# Designing a minibinder against a DUF2020 domain

A proline sits in one loop of the target, a DUF2020 domain-containing protein from Pseudonocardiaceae, offering a nonpolar ring among polar neighbors. The starting design, a 66-residue minibinder, laid two helices against it. All structures and binding outcomes here were predicted by computation, and none was measured.

Target sequence: MKRALLLPLLGALAACGPNVAQNVPAPTTQTQQVTTTTSAAPTVPPAPQPASDGTCPYLATAYVAEANGQRVPKVKLSTDEPHPACFFYATATEIQLTVRVYVGDERVAKMIVNEAAPDGSQPASSPTGWAGGYVNNNSGVVYAVAKSDAAVVVTSNQKQSIKARRIAEEAIKGLKL

Starting binder: SFEEFMRELRRLLRKLINRIRALTEALIKQAENPGGDDADELEMIIENNTVAIPTTIKKIIELLNQ

The proline, target P123, touched binder R19, N48, N49 and A52, and N48 also hydrogen-bonded to its backbone and to target S125. Binder M44 nestled among target Y134, Y143, S161, I162 and R165, while binder E41 hydrogen-bonded to S161 and the I162 backbone. Salt bridges joined binder R11 and K15 to D119, D40 to R166, and E47 to R165.

Every mutation below is in the binder. Each variant was built on the baseline, the best design up to that point.

## T55K

T55K was superior to the starting design by the score and became the baseline. Neither threonine nor lysine at this helix 2 position held a lasting target contact, so the interface offered no explanation.

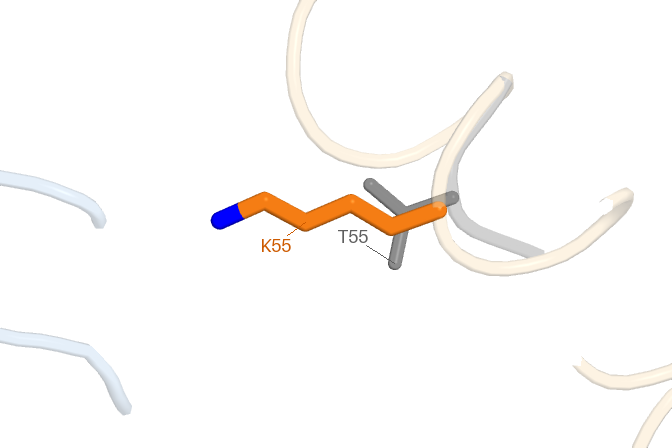
T55K, with no target residue near enough to draw; close-ups show old side chains in gray, new ones in orange and target residues in blue. Here and below, any dashes link polar atoms that lie close in one sampled model; the text follows the consensus of the predictions, so the two can differ.

## N48G and K59D

Together, N48G and K59D proved far superior and were carried forward. Glycine gave up the asparagine's hydrogen bonds and only grazed target P123 and S125, while position 59, also in helix 2, stayed off the interface.

Elsewhere, binder E41 gained a hydrogen bond to N136, N49 gained one to Q122, and I45 settled against Q122. The D40–R166 salt bridge was lost, as was packing of R11 on D119 and E41 on S161. Removing a side chain may have let the helix seat better, though the two mutations were not separated.

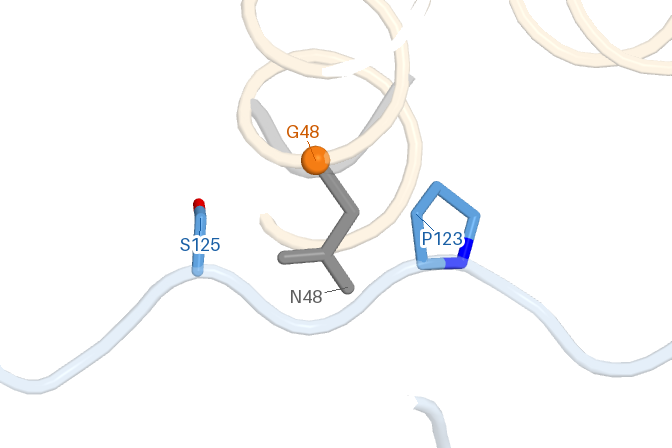
N48G beside target P123 and S125, with the old binder laid onto the new pose.

## G48N and N49D

The G48N and N49D variant was far inferior by the score. No reliable binding arrangement emerged. Restoring asparagine may have crowded the target loop, and aspartate lacks the amide donor that N49 could offer target Q122.

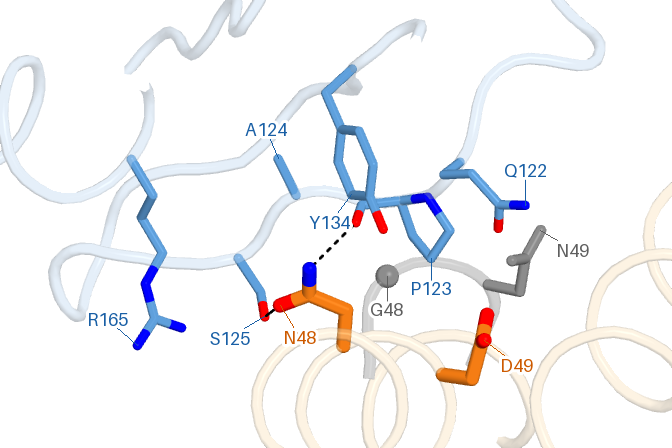
G48N and N49D near target Q122, P123, S125 and Y134.

## S1D, E41R, I45M and K55E

Combining S1D, E41R, I45M and K55E left the score about level, and the baseline stood. The binder shifted, and arginine lost the hydrogen bonds E41 had made to target N136 and S161. Methionine still leaned on Q122, while positions 1 and 55 remained out of contact. The E41 bonds were thus dispensable in this combination, perhaps offset by the other changes.

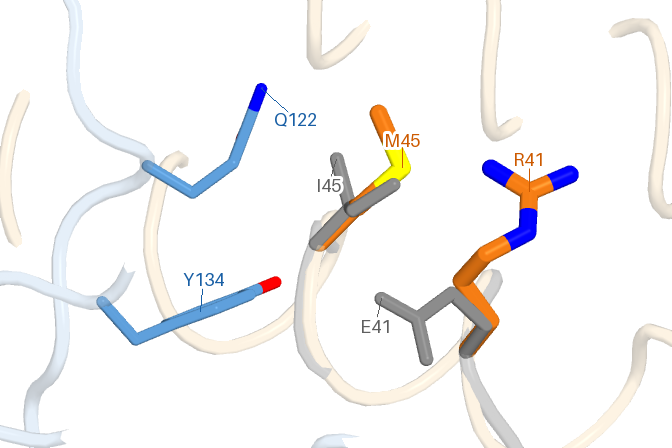
E41R and I45M near target Q122 and Y134, with the old binder laid onto the new pose.

## N49V

On its own, N49V scored as far inferior. Valine kept the contact with target P123 but could not hydrogen-bond to Q122. That loss is a likely cause, and valine's branching close to the backbone also suits a helix poorly.

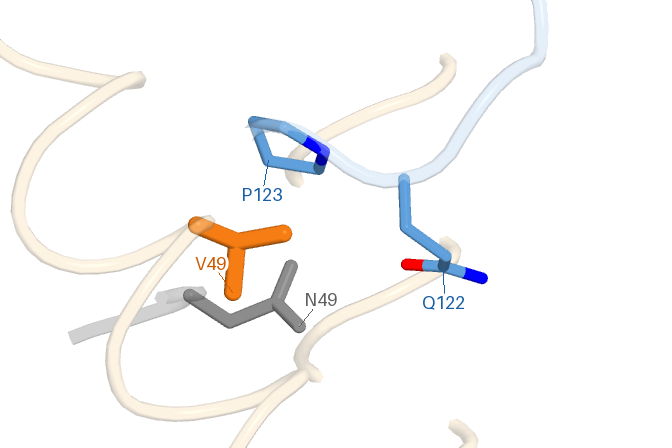
N49V beside target Q122 and P123.

## N18R, R19F, A22Y and D40E

N18R, R19F, A22Y and D40E gave a variant superior by the score, and all four entered the baseline. In helix 1, A22 had hardly reached target Q122, whereas tyrosine rested on it and hydrogen-bonded to the G120 backbone. F19 took over the arginine's contact with P123, an aromatic–proline pairing that is often favorable.

Positions 18 and 40, previously out of contact, now brushed target D119–S121 and I162/R166, respectively. The aromatics are plausible contributors, but the binder also moved, and no mutation can be credited alone.

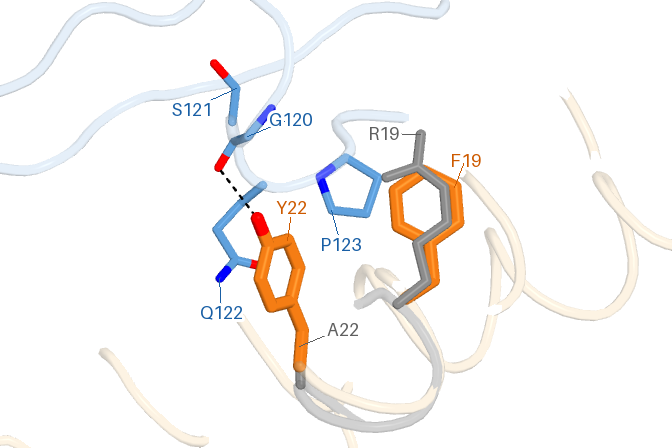
A22Y and R19F along target G120, S121, Q122 and P123.

## E41Y

By the score, E41Y was inferior to the new baseline. Glutamate had hydrogen-bonded to target N136 and to both the side chain and backbone of S161, but tyrosine only skimmed them. The binder shifted, bringing its V51 against S125. A carboxylate probably fits this cluster of donors better than a bulky ring.

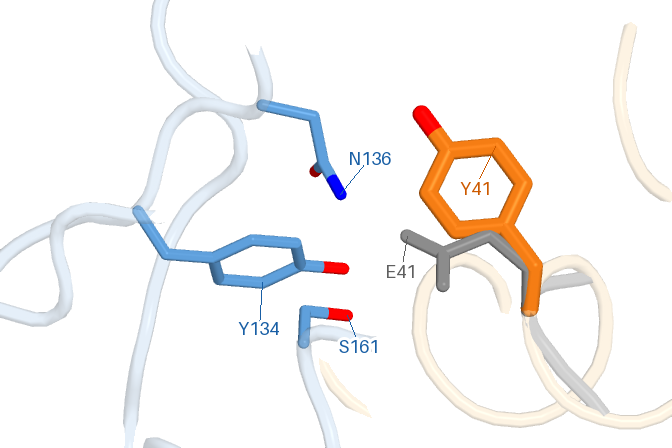
E41Y near target Y134, N136 and S161, with the old binder laid onto the new pose.

## G48F

G48F came out far inferior. Where glycine had just grazed target P123, phenylalanine pressed on P123–S126, Y134, Y143 and R165. The binder was displaced, losing the E41–N136 hydrogen bond and the packing of M44 on Y143 and I45 on Q122. The ring seems to have acted as a wedge, gaining contacts at its neighbors' expense.

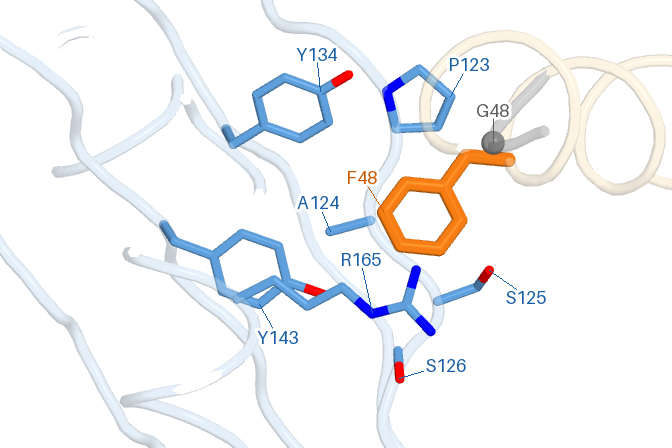
G48F against target P123–S126, Y134, Y143 and R165.

## E41T, M44Y, I45T and G48T

With E41T, M44Y, I45T and G48T, the design was far inferior by the score. It could not be placed on the target with confidence. These mutations rebuilt the binding face of helix 2, shortening the partners of target N136 and Q122, enlarging the residue beside Y134 and Y143, and filling the space next to P123. Any of them could have contributed.

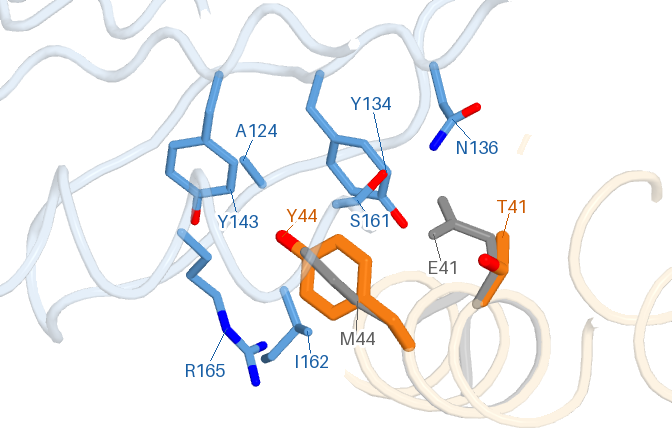
M44Y and E41T laid onto the baseline pose, near target Y134, N136, Y143, S161 and R165.

## R18N and M44F

Pairing R18N with M44F produced a far inferior variant. Its predicted placement was unreliable. R18 had made only glancing contact, whereas M44 filled the hollow lined by target Y134, Y143, S161, I162 and R165. A rigid ring fitting worse than flexible methionine is the likelier explanation, though it was not isolated.

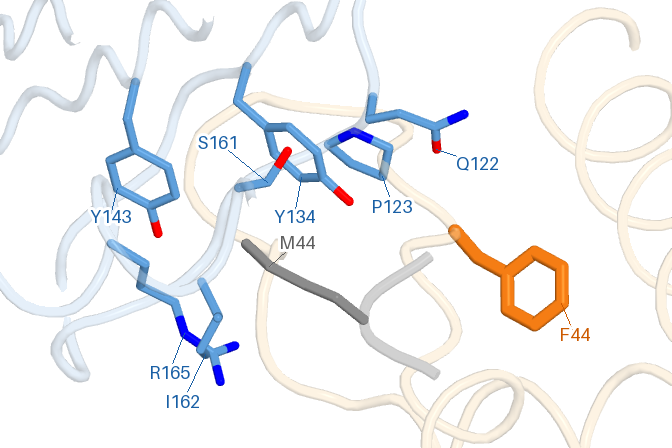
M44F laid onto the baseline pose, among target Y134, Y143, S161, I162 and R165.

## R18N, F19Y, E41D and E47P

The score placed the combination of R18N, F19Y, E41D and E47P as inferior. Y19 stayed on target P123, and N18 brushed only G120. The shorter D41 lost the hydrogen bonds to N136 and S161, P47 lost the salt bridge to R165, and binder M44 slipped off Y143. Proline may also have distorted helix 2.

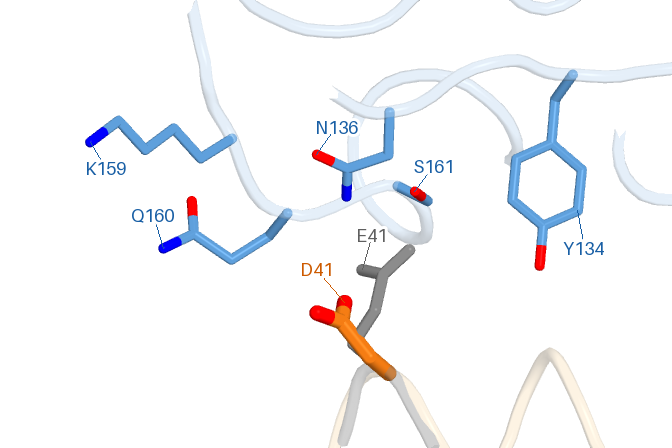
E41D near target N136, K159, Q160 and S161.

## Y22A, M44I, N49I and K55L

Y22A, M44I, N49I and K55L were jointly far inferior by the score. The modelled complex was too uncertain to read contacts from. The mutations removed the groups that had hydrogen-bonded to target G120 and Q122 and put a branched residue in the methionine's hollow, all plausible costs. K55 had only skimmed S125.

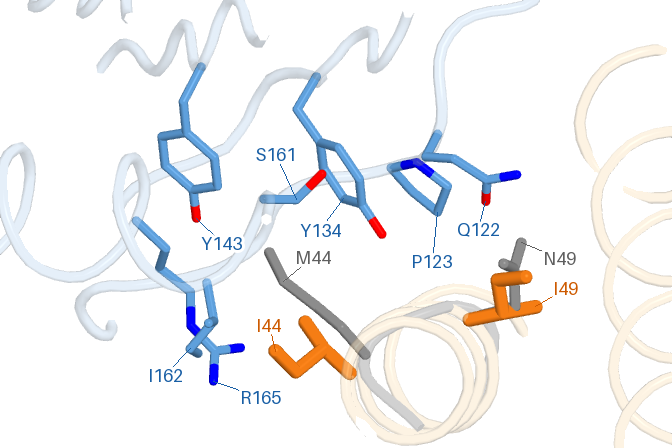
M44I and N49I laid onto the baseline pose, near target Q122, P123, Y134 and Y143.

## F19L and I45L

F19L with I45L was far inferior to the baseline. The leucines kept the contacts with target P123 and Q122, respectively, and binder R18 even gained packing on G120 and E40 a salt bridge to R166. The contacts did not explain the drop, which may reflect side-chain shape.

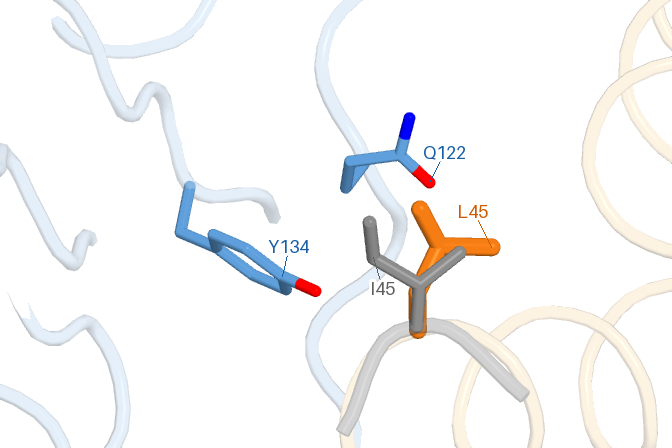
I45L beside target Q122 and Y134.

## I45T

The single mutation I45T was far inferior by the score. It left no dependable binding arrangement. Isoleucine had lain against target Q122, and threonine keeps its branching but is smaller and polar. Since methionine was tolerated in an earlier combination, nonpolar bulk appears to matter here.

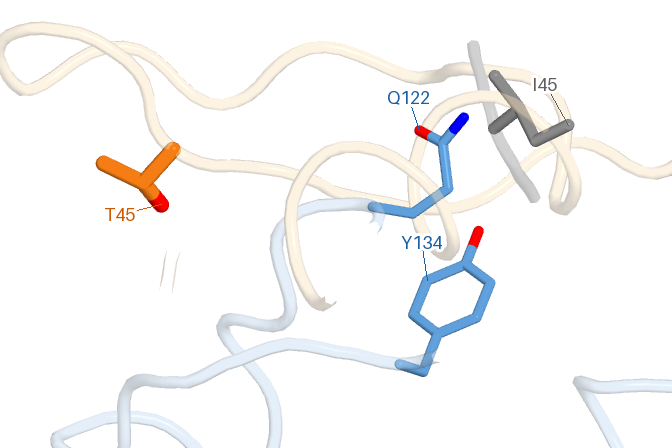
I45T laid onto the baseline pose, near target Q122 and Y134.

## R18L, I45M, A52Y and K55R

A variant carrying R18L, I45M, A52Y and K55R scored as far inferior. Its position on the target was unresolved. R18 and K55 had been peripheral, and M45 had previously kept the isoleucine's contact with target Q122. Suspicion therefore falls on tyrosine crowding P123 where the small A52 had fitted, but this was not tested alone.

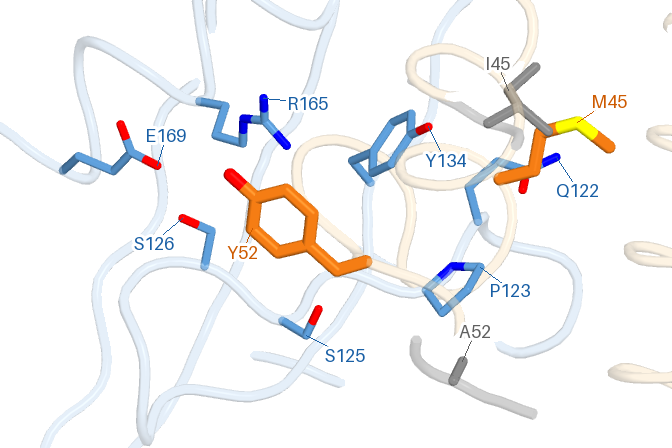
I45M and A52Y laid onto the baseline pose, near target Q122, P123, S125 and S126.

## F19V and G48D

F19V and G48D together were far inferior by the score. Valine scarcely reached target P123, which phenylalanine had covered. Unlike glycine, D48 lay firmly against P123 and hydrogen-bonded to the side chain and backbone of S125. Binder R18, E40 and V51 also gained contacts with G120, R166 and S125, respectively. These additions evidently did not make up for losing the ring, filling position 48, or both.

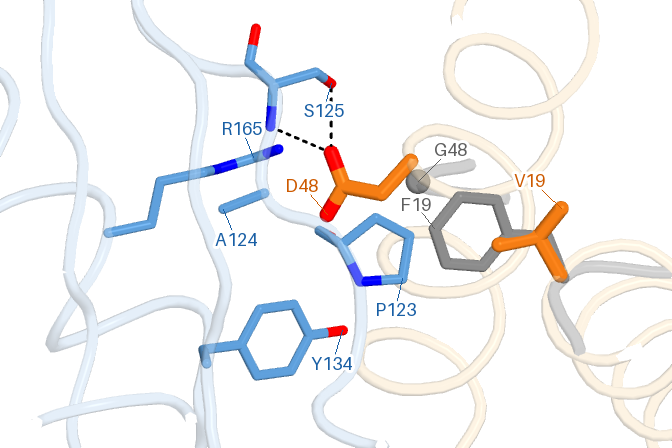
G48D and F19V near target P123, A124, S125 and Y134.

## The final design

The best design carried N18R, R19F, A22Y, D40E, N48G, T55K and K59D. It was far superior to the start by the score, with a confidently predicted interface.

Final binder: SFEEFMRELRRLLRKLIRFIRYLTEALIKQAENPGGDDAEELEMIIEGNTVAIPKTIKDIIELLNQ

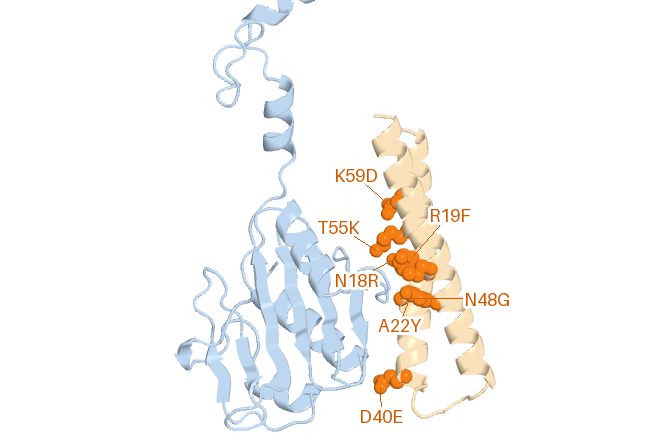
The final complex, with the target in pale blue, the binder in pale orange and side chains that differ from the start as orange spheres.

## What this target wants

The predictions favor a binder that wraps target Q122 and P123 closely. Single mutations support glycine at binder position 48, a sizeable nonpolar residue such as isoleucine at 45, and asparagine at 49 to hydrogen-bond with Q122. They also favor glutamate over tyrosine at 41, facing N136 and S161, although arginine was tolerated in one combination.

Evidence from combined mutations is less direct. It favors an aromatic at 19 and alanine at 52 against P123, tyrosine at 22 reaching G120, methionine at 44 beside Y134 and Y143, and glutamate at 47 paired with R165.

The predictions argue against a side chain at 48, rings or branching at 44, small polar residues at 45, nonpolar replacements at 49 and proline within helix 2. Added contacts were a poor guide to predicted binding when they disturbed this close fit.